User: The target is a type II toxin-antitoxin system RelE/ParE family toxin from Sphingobacteriaceae.

Target sequence: MAQRLIISSAAFDDFDRIIAFNNNRNHSEIYSKKIIKGLFDRFKKLAQNPRLGLRTSQANIYLLIWTDFYIYYKYTDQHSDIIIINVFHQKENI

Starting nanobody, numbered sequentially: QVQLVESGGGLVQAEGSLRLSCLVSGDAIGNGPKGWYRQAPGKQREFVARIYFLGLTFYADSVRGRFTISKDNSKKTLYLQMGSLQPEDTAVYYCRLVNGGIYWGQGTQVTVSS

Structure prediction before any mutation:
């Protein structure tokens, strides 16, 4: 029931970092294009079901795990918006 | 080494238009994220527009409806069409490219007089 999907500036920075890393490693943008398409498809599913993710220790912040990616987002019933906060690959802890 | 060169800036009267160009060296332009940022004197650099894979475009609220980002890979060029310019749009405009790294241009000055 989310009314709007908002992508934060931090989330765009995360997309760019993921893209740059994979394009450099693979010498190709094929995989990073698939990642971005998959992420945006998941964001559309979040707009249909905003509580699909796991609750975190921070109020109104949820975690959706998709493949090897952790999608952090904010949702409240008061505003009915999905705000994509950050996206990390699970191996970015290196 | 990826190099980005902005051009098309200048002095224009309020309500005027400008088209900025960003020429990308070699075959580095690709289909990945590209964008424009700007920095006014005494302010932090701020996002203006970006274009992503699949042609998805995003704009800052302050420019939505007035600015249009586009690209022409055959000319290795990213564009920003700026319409209905206001004095608040006065800034140095930078292009940005994401490929195997994140690359910035040197900037082009846009000055909008009242």

Model: All structures and binding effects here are computed, not measured, and may be mistaken.

User: Would replacing the binder's phenylalanine 53 to threonine and glycine 101 to serine give me a better binder?

Model: No, a far worse one is predicted. In CDR2, Phe53 lies against target Ile19, Glu29, Ser32, Lys33 and Ile36, while Gly101 in CDR3 only grazes target Ala20. Threonine may be too small for that patch, but the variant has no reliable pose to check.

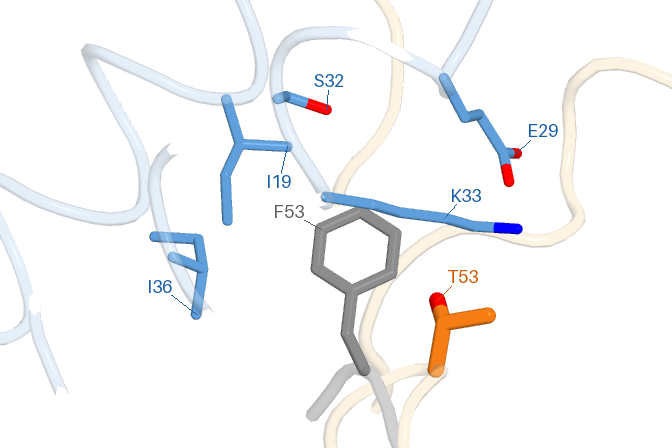
Phenylalanine 53 to threonine near target Ile19, Lys33 and Ile36, with the old side chain gray, the new orange and target residues blue. Each close-up shows one of several predicted models, with close polar atoms joined by dashes; some don't hold up in repeat predictions, and the text doesn't count them.

User: What's the outcome of tyrosine 52 to asparagine with glycine 101 to arginine?

Model: A large predicted reduction, again without a dependable pose. Tyr52 in CDR2 packs against target Phe12 and Phe15 and hydrogen-bonds to Asp16 and the Phe12 backbone. Losing its ring could be costly, though both steps also replace Gly101.

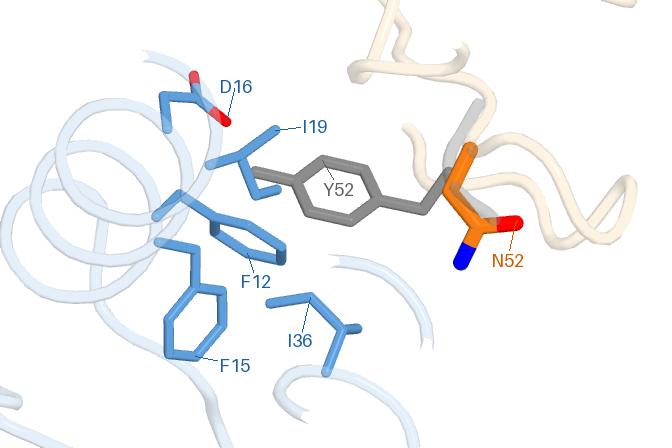
Tyrosine 52 to asparagine, overlaid on the parent's pose, near target Phe12, Phe15 and Asp16.

User: Does binding get worse or better with asparagine 99 to arginine?

Model: Better, most likely. Asn99 in CDR3 hardly reaches the target. Arg99 forms a salt bridge with target Glu29, probably helped by its length and positive charge, and a backbone hydrogen bond to Asn23. This becomes the parent.

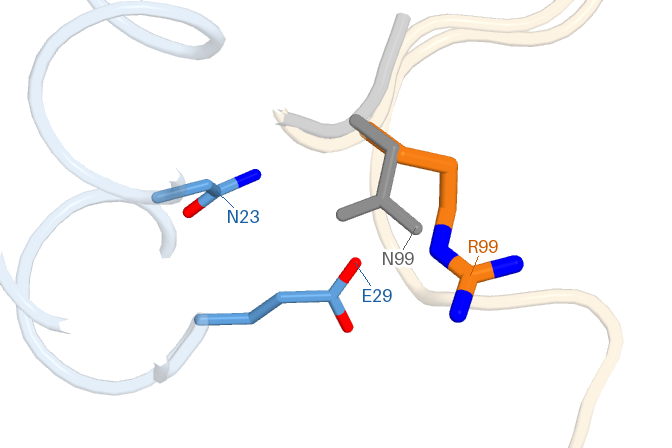
Asparagine 99 to arginine beside target Asn23 and Glu29.

User: How would asparagine 31 to serine with glycine 100 to threonine fare against the parent?

Model: Likely better. Ser31 in CDR1 keeps asparagine's contacts with target Glu29 and Lys33. Thr100 rests against target Asn23 and Asn24, which glycine only skims. That added surface may explain the gain, though neither replacement is tested alone. Both carry forward.

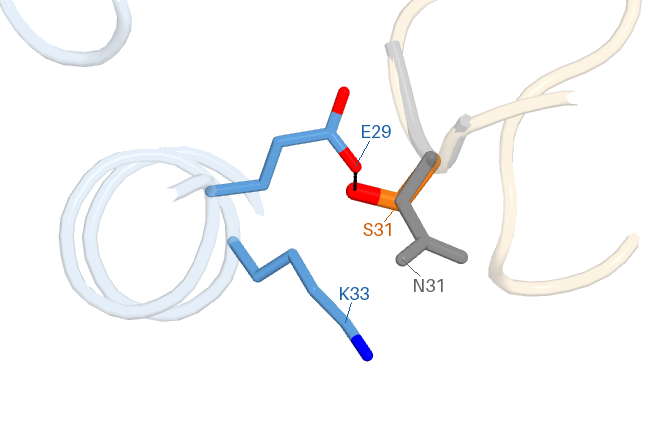
Asparagine 31 to serine beside target Glu29 and Lys33.

User: Would glycine 32 to valine give me a better binder?

Model: No, a much worse one, by prediction. Valine presses against target Glu29, which glycine only brushes, and binder Ser31 loses its hydrogen bonds to that residue. The bulk seems to disturb this version of CDR1.

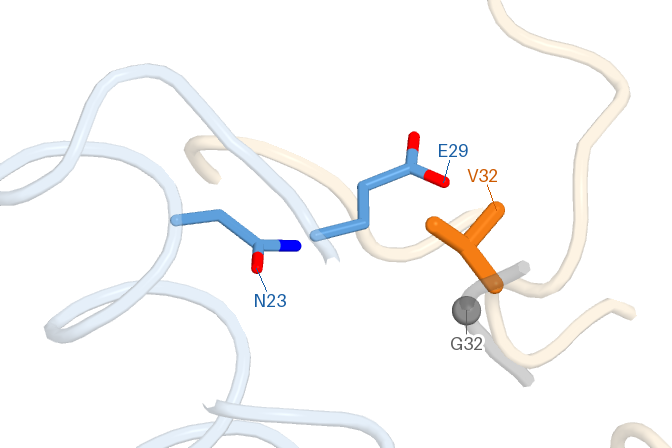
Glycine 32 to valine near target Asn23 and Glu29.

User: What's the outcome of proline 33 to threonine?

Model: A predicted reduction. Pro33 in CDR1 packs against target Ile19, whereas threonine makes only faint contact with Ile19 and Asp16. Nothing here appears to make up for that lost nonpolar packing.

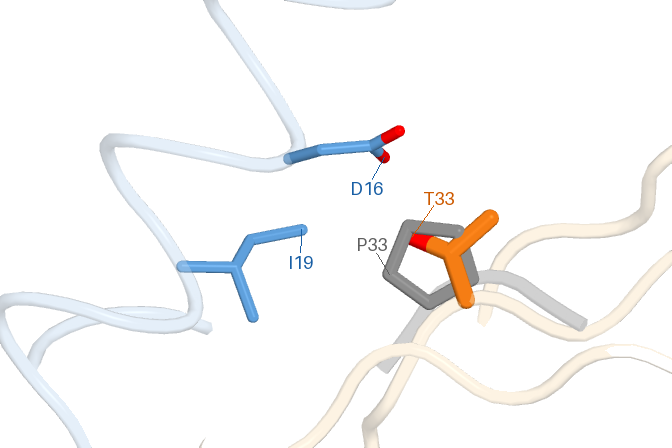
Proline 33 to threonine near target Asp16 and Ile19.

User: Is binding worse or better with proline 33 to asparagine and phenylalanine 53 to tyrosine?

Model: Worse, most likely. Asn33 trades packing on target Ile19 for a hydrogen bond to Asp16. Tyr53 bonds to the backbone of target Lys33 but leaves Ile36. The polar gains may not repay the hydrophobic losses.

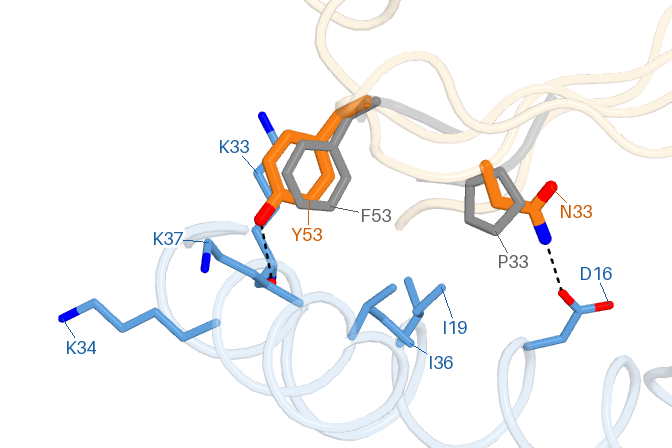
Phenylalanine 53 to tyrosine and proline 33 to asparagine near target Asp16, Ile19, Lys33 and Ile36.

User: How would serine 31 to glycine with phenylalanine 53 to isoleucine fare?

Model: Likely worse than the parent. Gly31 keeps only the backbone bond to target Glu29. Ile53 retains target Lys33 and Ile36 and adds Ile19, but binder Phe58 loses target Ile7 and Phe40. Either replacement could be responsible.

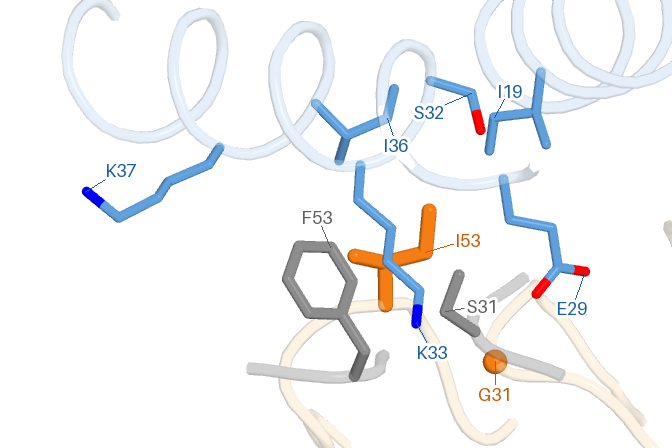
Phenylalanine 53 to isoleucine and serine 31 to glycine near target Ile19, Glu29, Lys33 and Ile36.

User: Would phenylalanine 53 to methionine alone give me a better binder?

Model: No, a worse one is expected. Methionine keeps target Lys33 and Ile36 and adds Ile19, so the contacts don't explain it. Perhaps a rigid ring fits better than a flexible chain.

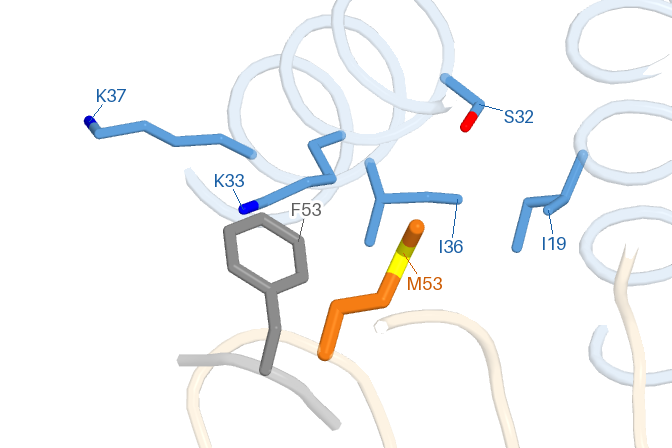
Phenylalanine 53 to methionine near target Ile19, Lys33 and Ile36.

User: What's the outcome of leucine 56 to isoleucine with arginine 96 to methionine?

Model: A computed reduction. Ile56 in CDR2 meets target Phe40 as leucine does. Neutral Met96 in CDR3 loses the salt bridge to target Asp16, the likelier cause, although binder Arg50 takes over that pairing.

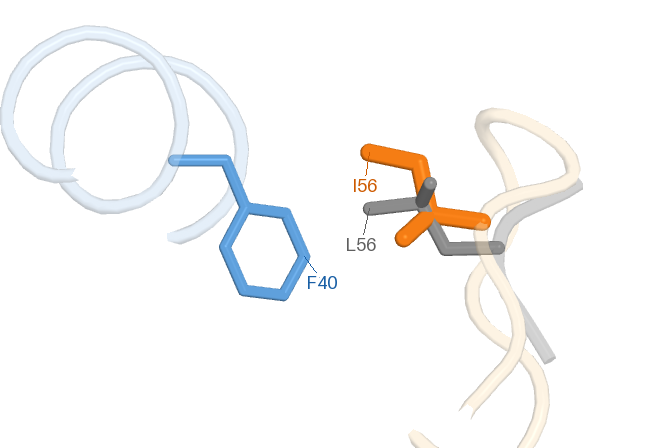
Leucine 56 to isoleucine beside target Phe40.

User: Does binding get worse or better with arginine 99 to alanine?

Model: Worse, most likely. Alanine keeps the backbone bond to target Asn23 but cannot pair with Glu29, suggesting that arginine's charged side chain is what helps.

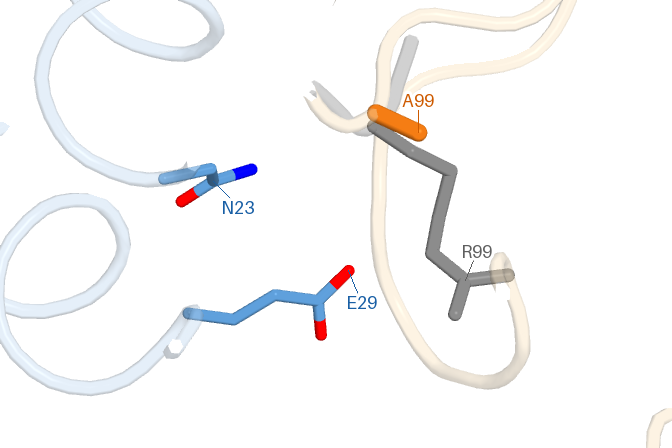
Arginine 99 to alanine beside target Asn23 and Glu29.

User: How would proline 33 to isoleucine with arginine 96 to alanine fare?

Model: Likely far worse than the parent. Ile33 preserves the packing on target Ile19, but Ala96 has no lasting target contact. Binder Arg50 again pairs with target Asp16, apparently a poor substitute for Arg96, though Ile33 may also contribute to the drop.

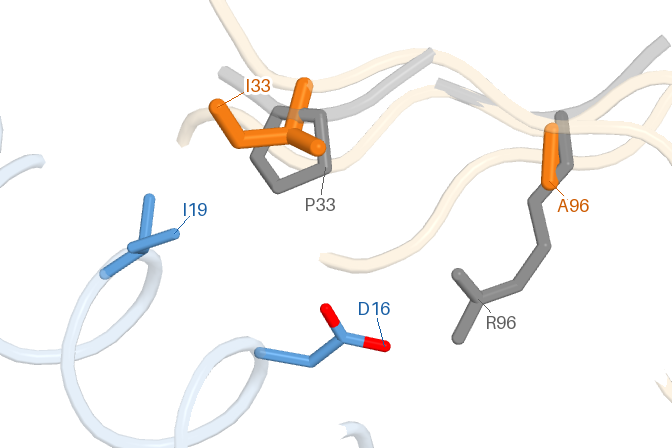
Proline 33 to isoleucine and arginine 96 to alanine near target Asp16 and Ile19.

User: Would leucine 56 to methionine with phenylalanine 58 to isoleucine give me a better binder?

Model: No, the prediction is far worse. Met56 still touches target Phe40. Phe58 spans target Ile7, Phe12 and Phe40, while isoleucine reaches only Phe12, so this hydrophobic patch probably needs the broad ring.

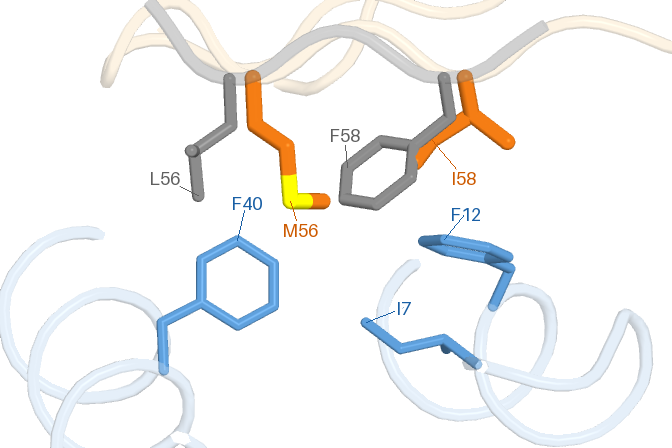
Phenylalanine 58 to isoleucine and leucine 56 to methionine near target Ile7, Phe12 and Phe40.

User: What's the outcome of glycine 32 to valine together with proline 33 to threonine?

Model: A predicted improvement, although each hurts alone. Val32 now nestles against target Ile19, Lys33 and Ile36, with a backbone bond to Glu29. Binder Ser31 loses its contacts, but Gly30 gains a backbone bond to target Lys33. Removing the rigid proline plausibly lets the loop rearrange so that valine takes over the packing on Ile19. This is the new parent.

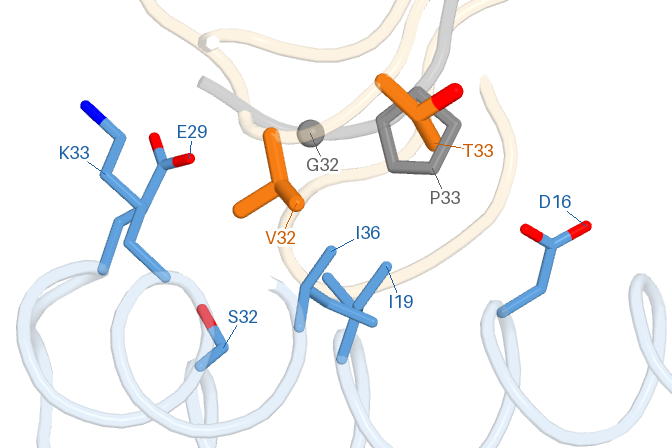
Glycine 32 to valine and proline 33 to threonine near target Ile19, Glu29, Lys33 and Ile36.

User: Is binding worse or better with glycine 30 to alanine?

Model: Most likely neither. This CDR1 position bonds to target Lys33 through its backbone, which alanine does too. The parent stays.

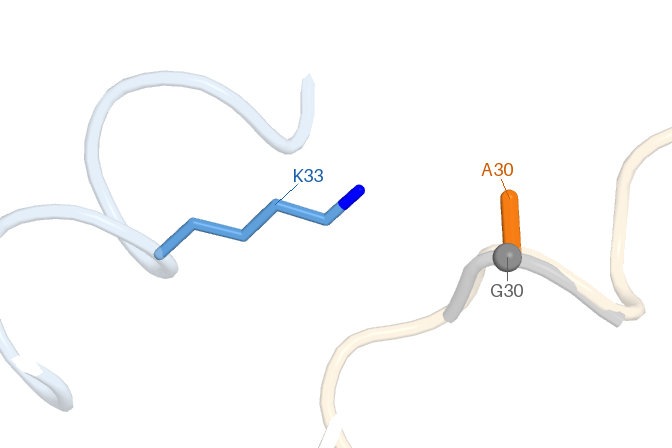
Glycine 30 to alanine beside target Lys33.

User: How would glycine 30 to asparagine with leucine 56 to glycine fare?

Model: Likely on par with the parent, which stays. Asn30 keeps the backbone bond to target Lys33. Gly56 gives up contact with target Phe40, suggesting that leucine adds little there.

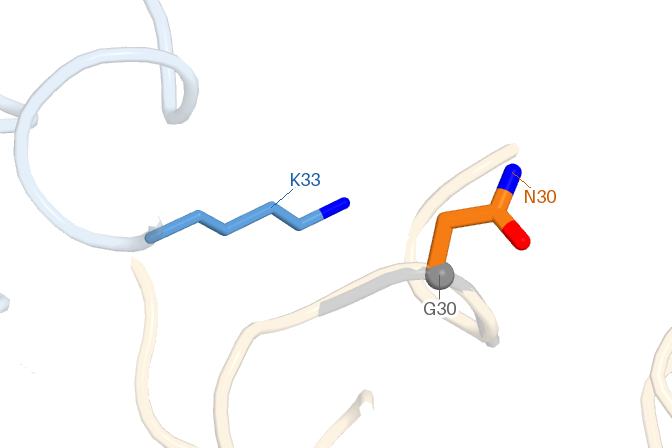
Glycine 30 to asparagine beside target Lys33.

User: Which design is best overall?

Model: The one carrying Ser31, Val32, Thr33, Arg99 and Thr100, predicted to bind far better than the start, with a confidently modelled interface.

Its sequence: QVQLVESGGGLVQAEGSLRLSCLVSGDAIGSVTKGWYRQAPGKQREFVARIYFLGLTFYADSVRGRFTISKDNSKKTLYLQMGSLQPEDTAVYYCRLVRTGIYWGQGTQVTVSS

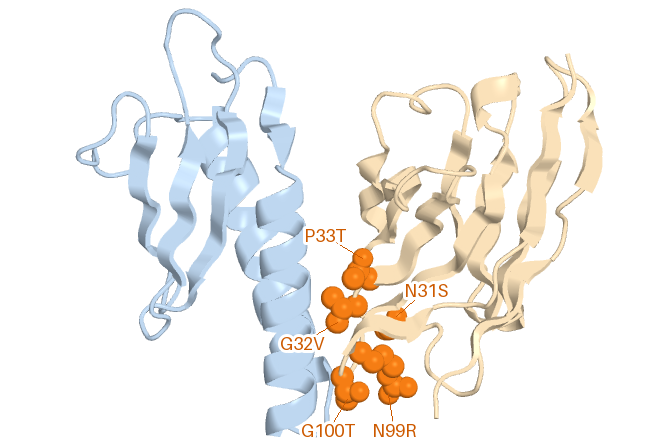
The whole final complex, target pale blue and binder pale orange, with side chains that differ from the start as orange spheres.

User: What does this target want from a binder?

Model: The predictions favor hydrophobic cover for its helical face, with positive charges opposite its acidic residues. Binder Tyr52 and Phe58 lay aromatic rings over target Phe12 and Phe40, and Phe53 covers Lys33 and Ile36. Binder Arg96 pairs with target Asp16, and Arg99 with Glu29. Of these, only positions 53 and 99 are tested alone. In CDR1, Val32 supplies nonpolar packing on target Ile19 and Ile36 when accompanied by Thr33, while Thr100 in CDR3 adds a small polar contact with target Asn24.

Binder positions 30 and 56 look tolerant. The predictions disfavor replacing the three aromatics, removing either arginine's charge, or introducing Val32 or Thr33 without the other. Changing Gly101 remains a risk, since both variants that do so lose a reliable pose.